Reshaping a minibinder against a PqqD family protein

The binder covered a patch of beta strands and neighboring loops on a PqqD family protein from Eubacteriales, a surface that mixes hydrophobic side chains with charged and polar ones. All structures and outcomes here were computed, and none was checked by experiment.

Target sequence: MIRKRENIVARVIHDSYFLIDIKQNYLDDKARIYEVNEIGYYIWKQLDVVSDVDDIVDLLSNEITEDINRNFIKKDVVEFLNALQSEKFLEVIDGGK

Starting binder, 66 residues: SKKISIRQFAEDLYDELKEVVKEIGPENAKKLIEFIRKKYEELVENGELSVSDAEYIDSVFLRVLQ

Folding the sequences together gives this model.
């Protein structure tokens, strides 16, 4: 199960998509800013509705009109979610991702 | 999106940033603006954005933080 961490603001500014950690660190006083592309931003928003990788892949596949192999879509989704977890934008949940 | 004037681009940017500042606060907004400024610096270096347009955009950042 995958869950978004608290205090992460998602915003679009022109053609740029940002995830902004606005309230969390005692160790340095910097807001953590992580830029994503449009697809990454979509995935982030869908984590409000689903918490399973396969559900995210299904939702994203329905948004894509091209005939793209599901395994390629899933690989990209997993890579993105791993990046978010590495940046501490996701909570650690039993069973991992 | 359609090609728009630098003036319209800057006005849209100002409006978007002002709303973000309300949500994340001025301290976090300064950090976000620094991040965005670096993106425009790369465009200038690549010849994709003129120095004068970049300076005009910079004026938006100053206005937002006042």
């Amino acid at each position: 199960m995958i869950r978004k961490r608290e205090n992460i603001v998602a915003r679009v500014i022109h053609d740029s998509y940002f995830l902004i950690d606005i309230k969390q660190n005692y160790l340095d006083d910097k807001a953590r800013i992580y830029e994503v592309n449009e697809i990454g931003y979509y995935i982030w928003k869908q984590l409000d509705v689903v918490s399973d990788v396969d559900d995210i892949v299904d939702l994203l596949s329905n948004e894509i009109t091209e005939d793209i192999n599901r395994n390629f879509i899933k690989k990209d989704v997993v890579e993105f979610l791993n990046a978010l977890q590495s940046e501490k934008f996701l909570e650690v949940i039993d069973g991992g991702k | 999106s359609k090609k728009i004037s630098i003036r319209q681009f800057a006005e849209d940017l100002y409006d978007e940033l002002k709303e973000v500042v309300k949500e994340i606060g001025p301290e976090n907004a300064k950090k976000l603006i620094e991040f965005i400024r670096k993106k425009y610096e790369e465009l200038v270096e690549n010849g994709e954005l003129s120095v004068s347009d970049a300076e005009y955009i910079d004026s938006v950042f100053l206005r937002v933080l006042q």

The binder's first helix ran past target Val9, Arg11, Ile13 and His14, while its second lay across target Phe18, Ile20 and Ile33. Each mutant carried changes to the binder and was compared with the reference, the best design up to that point, from which it was made.

1. Phe9Ile and Glu16Asn were assessed together, and the mutant was predicted to bind more strongly than the starting design. Ile9 still rested against target His14 but lost the backbone hydrogen bond that Phe9 had made to it. The shorter, neutral Asn16 kept a hydrogen bond to the His14 backbone and added contact with target Ile13, while binder Asp12 gained a hydrogen bond to His14. Neither change could be credited alone, and both entered the reference.

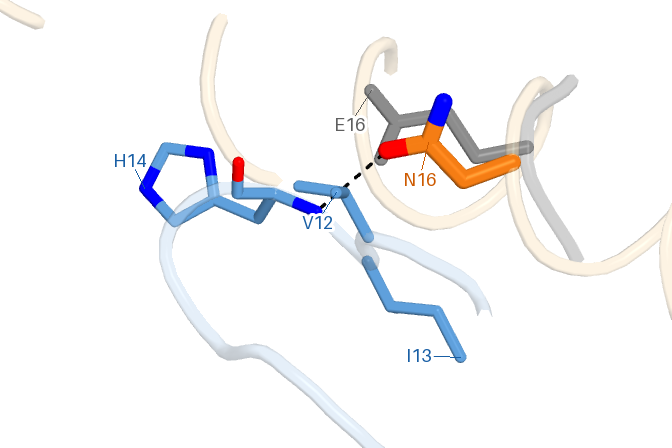
Glu16Asn beside target Val12, Ile13 and His14, with the old side chain gray, the new one orange and target residues blue. Here and below, any dashes link polar atoms that lie close in one sampled model; the text goes by what most predictions agree on, which may be fewer bonds.

2. Weaker binding was computed for Glu23Gln with Asn28Met. In the reference, Glu23 touched target Val9 and formed a salt bridge with target Arg11, and Asn28 touched target Ala31. The mutant could not be placed reliably, but glutamine lacks the charge that a salt bridge needs, which may have contributed.

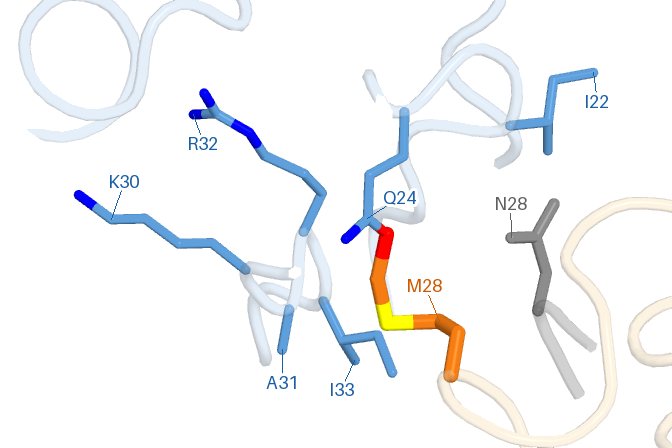
Asn28Met near target Ile22, Lys30, Ala31 and Ile33.

3. Following Glu23Leu, the binder was predicted to bind more weakly. Its position on the target was uncertain. Leucine could in principle cover target Val9 but could not pair with target Arg11, so this single change suggested that the acid mattered.

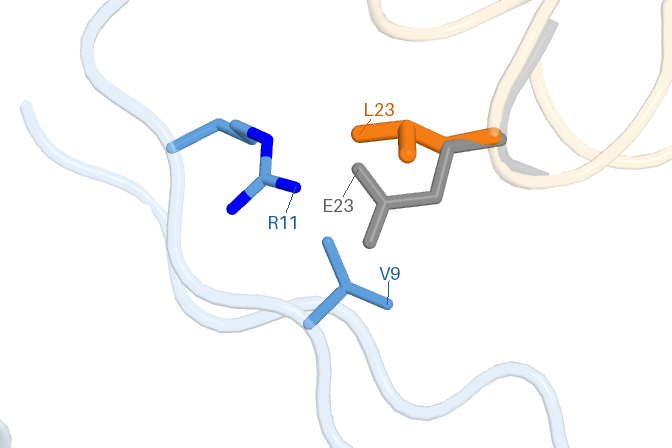
Glu23Leu, overlaid on the reference pose, with target Val9 and Arg11.

4. Applied to the reference, Glu23Trp and Ile36Pro strongly disfavored predicted binding. No dependable arrangement emerged. The acid facing target Arg11 was again gone, as was the isoleucine against target Ile13 and Phe18. Proline also lacks the backbone hydrogen-bond donor that helices use, so it may have disturbed the second helix.

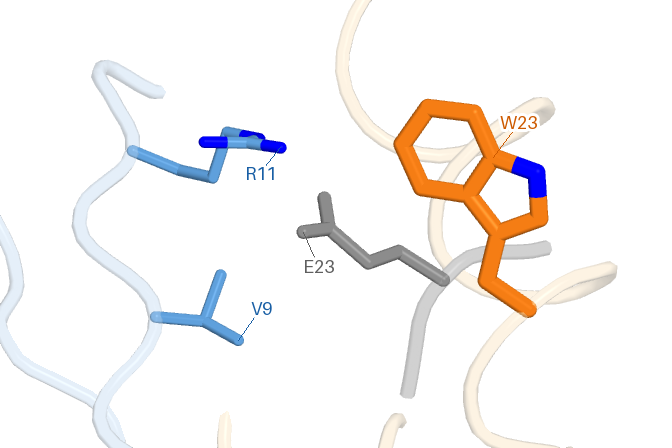
Glu23Trp, overlaid on the reference pose, with target Val9 and Arg11.

5. For this binder, Glu27Val with Lys39Tyr greatly hindered modelled binding. Glu27 had made no lasting contact, whereas Lys39 had formed a salt bridge with target Glu35. Losing that charge pair was a plausible cause, although the changes were not separated and the new contacts were unresolved.

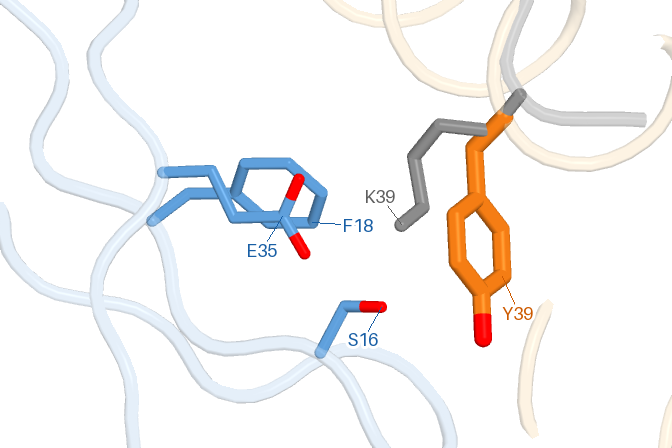
Lys39Tyr near target Ser16, Phe18 and Glu35.

6. The mutant carrying Leu17Met and Val20Ile was predicted to bind far less strongly than the reference. Leu17 had leaned on target Ile13, and Val20 on target Arg11. Both replacements stayed hydrophobic, so shape may have mattered, but there was no trustworthy complex to show how.

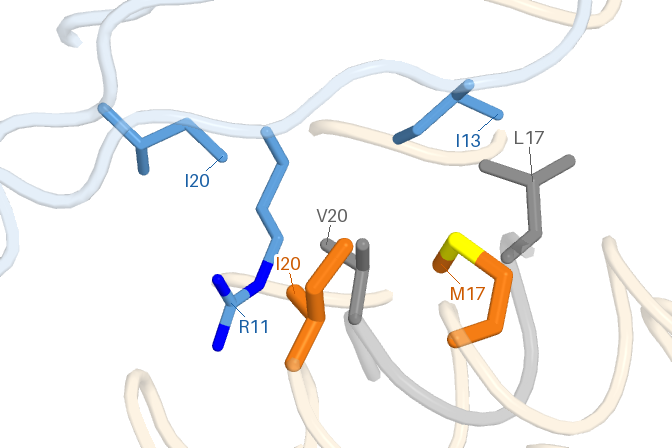
Val20Ile and Leu17Met near target Arg11, Ile13 and Ile20.

7. For Asn16Ser, Leu17Tyr, Glu27Asp and Phe35Tyr together, much weaker binding was computed. The changes shortened the side chain bonded to the target His14 backbone, enlarged one against target Ile13, and added a hydroxyl to the ring lying on target Phe18, Ile33 and Glu35. With the binder's placement in doubt, no single cause could be identified.

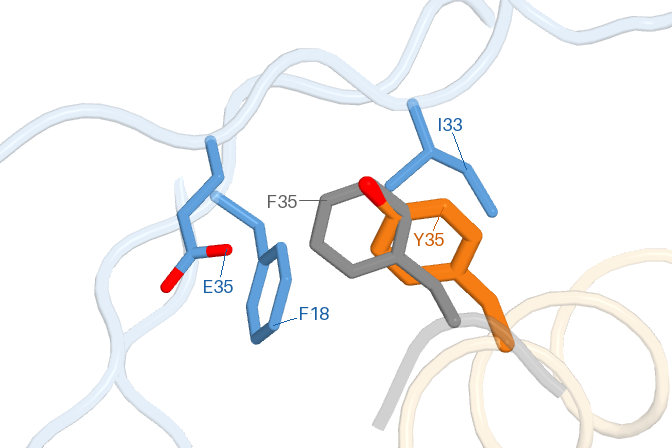
Phe35Tyr near target Phe18, Ile33 and Glu35.

8. Following Asn16Phe, Glu27Tyr, Leu32Phe and Lys39Arg, the binder was expected to bind far more weakly. Leu32 had nestled among target Ile13, Phe18, Ile20 and Ile33, where a rigid ring might not fit, and the Phe16 side chain could not hydrogen-bond to the target backbone. Arg39 kept its positive charge. These remained clues only, as the mutant found no convincing position.

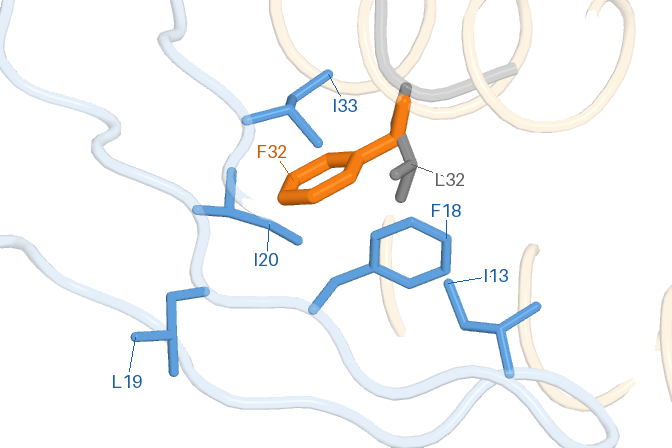
Leu32Phe, overlaid on the reference pose, with target Ile13, Phe18, Ile20 and Ile33.

9. Applied to the reference, Ser5Glu favored predicted binding. Neither serine nor glutamate made steady contact with the target from this first-helix position, although binder Lys31 regained a contact with target Ala31 that mutant 1 had lost. The contacts did not explain how the change helped. Glu5 was carried forward.

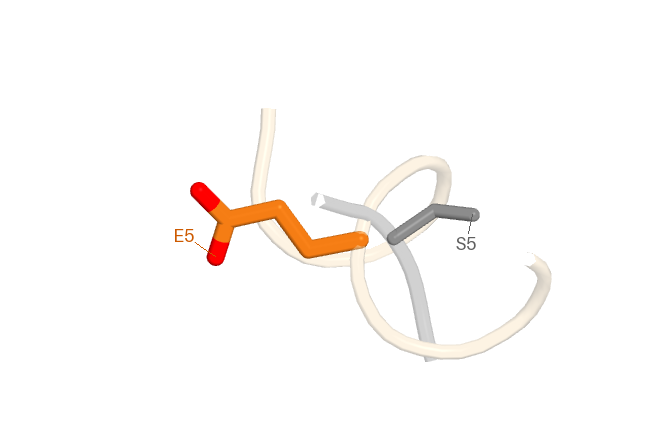
Ser5Glu, with no target residue close enough to be drawn.

10. Ile36Leu with Lys39Gly greatly hindered computed binding. Ile36 had touched target Ile13 and Phe18, and Lys39 had paired with target Glu35; their replacements could not be located with confidence. Glycine removes the charge and tends to loosen helices, either of which might have hurt.

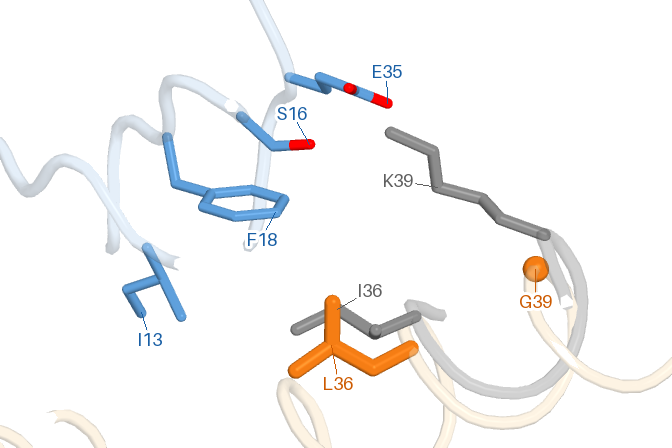
Ile36Leu and Lys39Gly near target Ile13, Ser16, Phe18 and Glu35.

11. When Leu17Ala and Lys31Gln were assessed, the mutant was predicted to bind far less strongly than the reference. Lys31 had hydrogen-bonded to the backbone of target Asp29 and touched target Ala31, while Leu17 had covered target Ile13, which alanine might be too short to reach. The complex was uncertain, and this mutant alone could not separate the two effects.

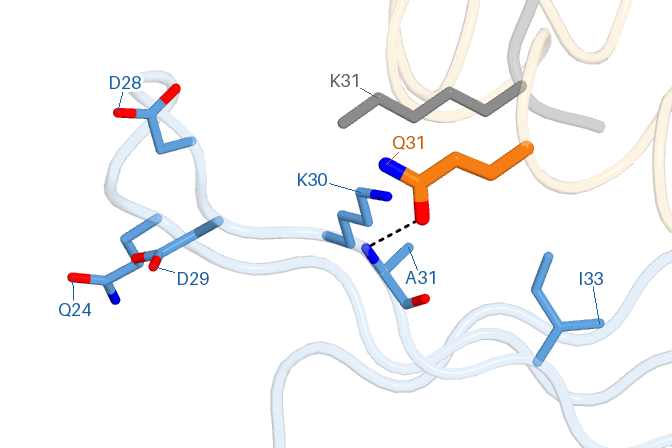
Lys31Gln near target Asp29, Lys30, Ala31 and Ile33.

12. For Asn16Tyr alone, much weaker binding was computed. Asn16 had fitted against target Ile13 while bonding to the backbone of target His14. No reliable new contacts were available, but tyrosine was probably too bulky to preserve that arrangement.

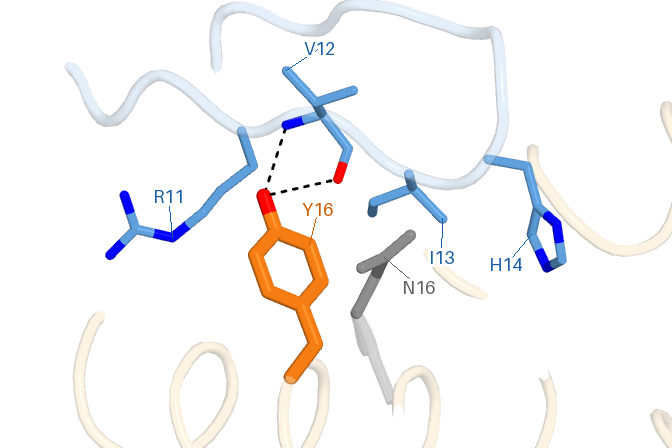
Asn16Tyr near target Arg11, Val12, Ile13 and His14.

13. Following Leu32Trp and Lys39Asp, predicted binding was far weaker. The binder had no well-defined placement. Tryptophan may have crowded the site Leu32 had filled among target Ile13, Phe18, Ile20 and Ile33, and aspartate may have repelled target Glu35, which lysine had attracted.

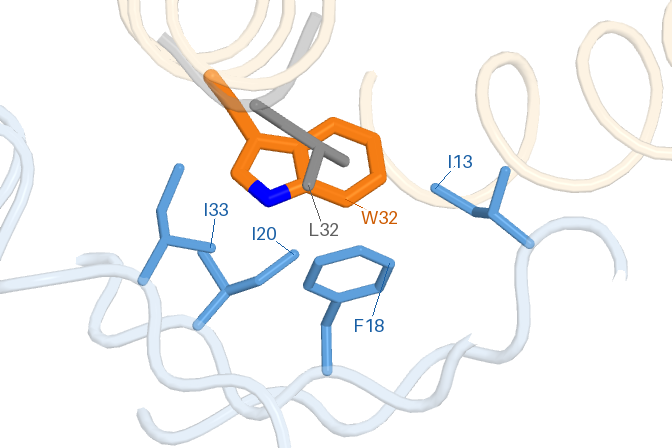
Leu32Trp near target Ile13, Phe18, Ile20 and Ile33.

14. Applied by itself, Lys31Gln favored modelled binding. Gln31 gave up the hydrogen bond to the target Asp29 backbone and lay against target Lys30 and Ala31, where a neutral side chain may have been more comfortable beside the target's lysine. The change was kept. It also pointed to Leu17Ala as the damaging change in mutant 11.

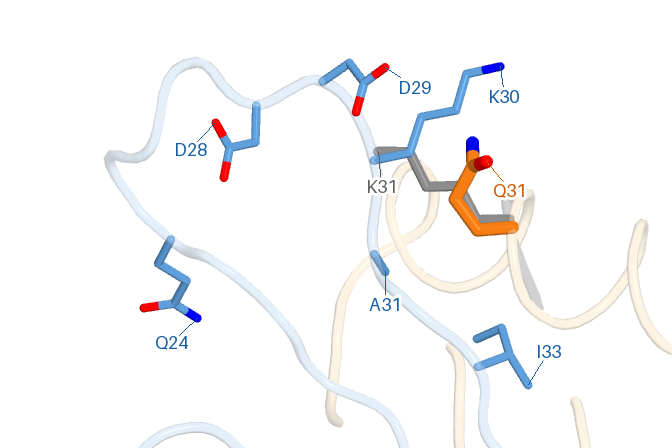
Lys31Gln near target Asp29, Lys30, Ala31 and Ile33.

15. For this binder, Ile24Asp with Ile36Leu hindered predicted binding. Ile24 had covered target Val9, Ile20 and Ile22; of these, Asp24 kept only Ile22, and it took over the salt bridge to target Arg11 from binder Glu23. Leu36 held target Phe18 but lost target Ile13. Binder Leu32 exchanged target Ile20 for Ile13, and binder Asn28 left target Ala31. The loss of hydrophobic contact may have been the cost, and the reference stood.

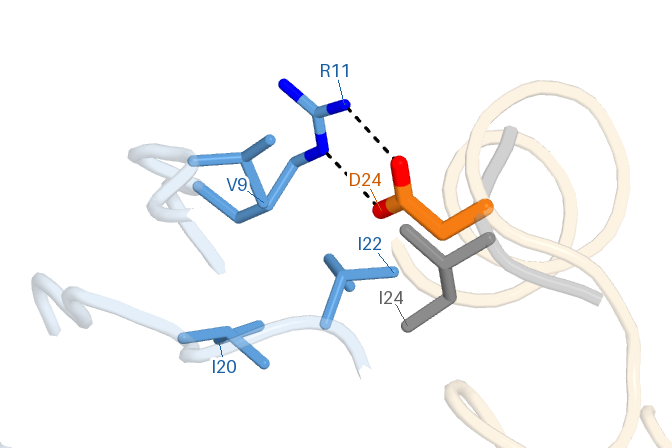
Ile24Asp near target Val9, Arg11, Ile20 and Ile22.

16. The mutant combining Leu13Ser, Ile24Asp, Asn28Ile and Ile36Leu was predicted to bind more strongly than the reference. Asp24 again replaced Glu23 as the partner of target Arg11, but now Ile28 covered target Ile20 and Ile22, and Leu36 reached both target Ile13 and Phe18. Binder Asn16 added contact with target Val12, and binder Gln31 hydrogen-bonded to the target Ala31 backbone. Only Leu13Ser and Asn28Ile distinguished this from mutant 15. Since binder position 13 merely grazed the target before and after, the likelier explanation was that Ile28 restored the hydrophobic cover given up by Ile24. All four changes were kept.

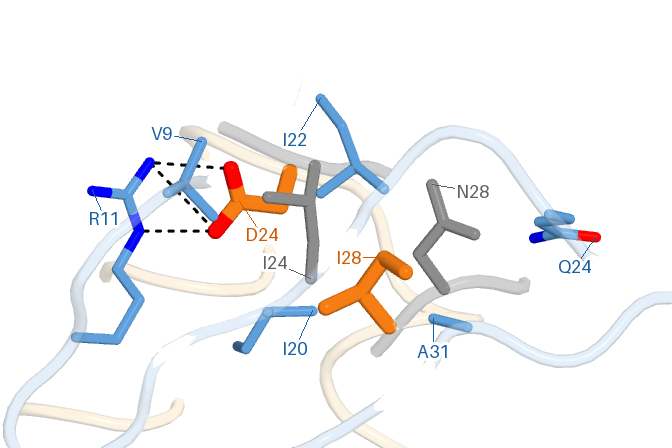
Ile24Asp and Asn28Ile near target Val9, Arg11, Ile20, Ile22 and Ala31.

17. For Lys2Ser with Phe35Ile, tighter binding was computed. Binder position 2, in a loop, made no lasting contact either way. The smaller Ile35 stayed on target Phe18 and Ile33 but no longer touched target Glu35, while binder Ile28 reached target Ala31 and binder Gln31 reached target Ile33. Removing the ring may have let the helix settle, though neither change was tried alone. Both were carried forward.

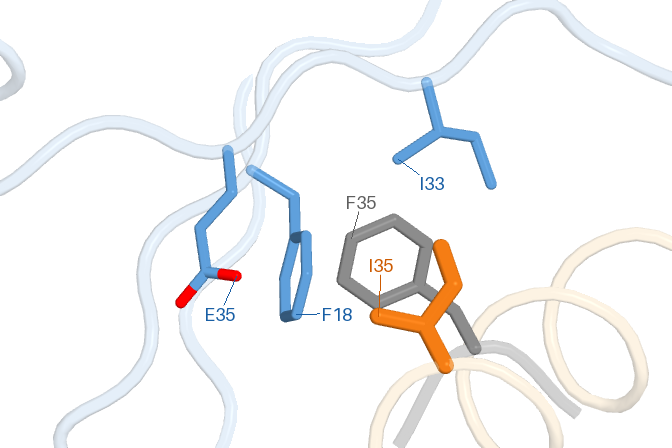
Phe35Ile near target Phe18, Ile33 and Glu35.

Mutant 17 was the best design overall, with a confidently modelled interface and far better predicted binding than the start. It carried Lys2Ser, Ser5Glu, Phe9Ile, Leu13Ser, Glu16Asn, Ile24Asp, Asn28Ile, Lys31Gln, Phe35Ile and Ile36Leu.

Final binder: SSKIEIRQIAEDSYDNLKEVVKEDGPEIAKQLIEILRKKYEELVENGELSVSDAEYIDSVFLRVLQ

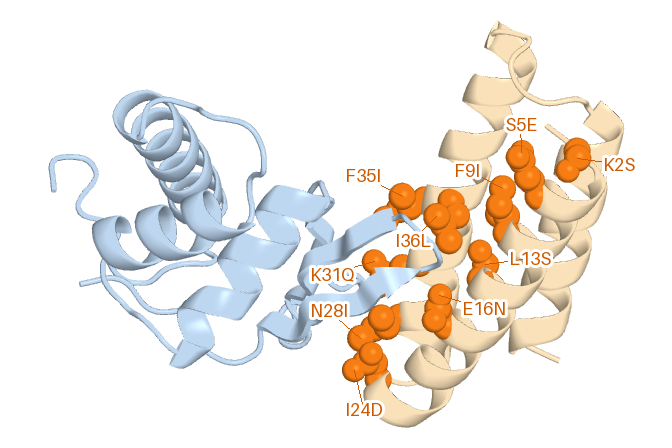
The final complex, with the target pale blue, the binder pale orange and side chains that differ from the start as orange spheres.

The predictions favored medium-sized aliphatic side chains over the target's hydrophobic patch: binder Leu17, Ile28, Leu32, Ile35 and Leu36 together covered target Ile13, Phe18, Ile20, Ile22 and Ile33. Around it they favored polar partners, with binder Asp12 and Asn16 bonded to target His14 and binder Gln31 to the backbone of target Ala31. Complementary charges completed the final model, where binder Glu23 and Asp24 both paired with target Arg11, and binder Lys39 paired with target Glu35 and hydrogen-bonded to target Ser16.

On the binder, the predictions argued against removing the acid at 23, shrinking Leu17, or placing an aromatic ring at 16. Rings at 32, proline at 36 and replacements for Lys39 also looked best avoided, though each was tried only alongside other changes. An acid at 24 was favored only in designs where a hydrophobic side chain at 28 covered the surface it had vacated.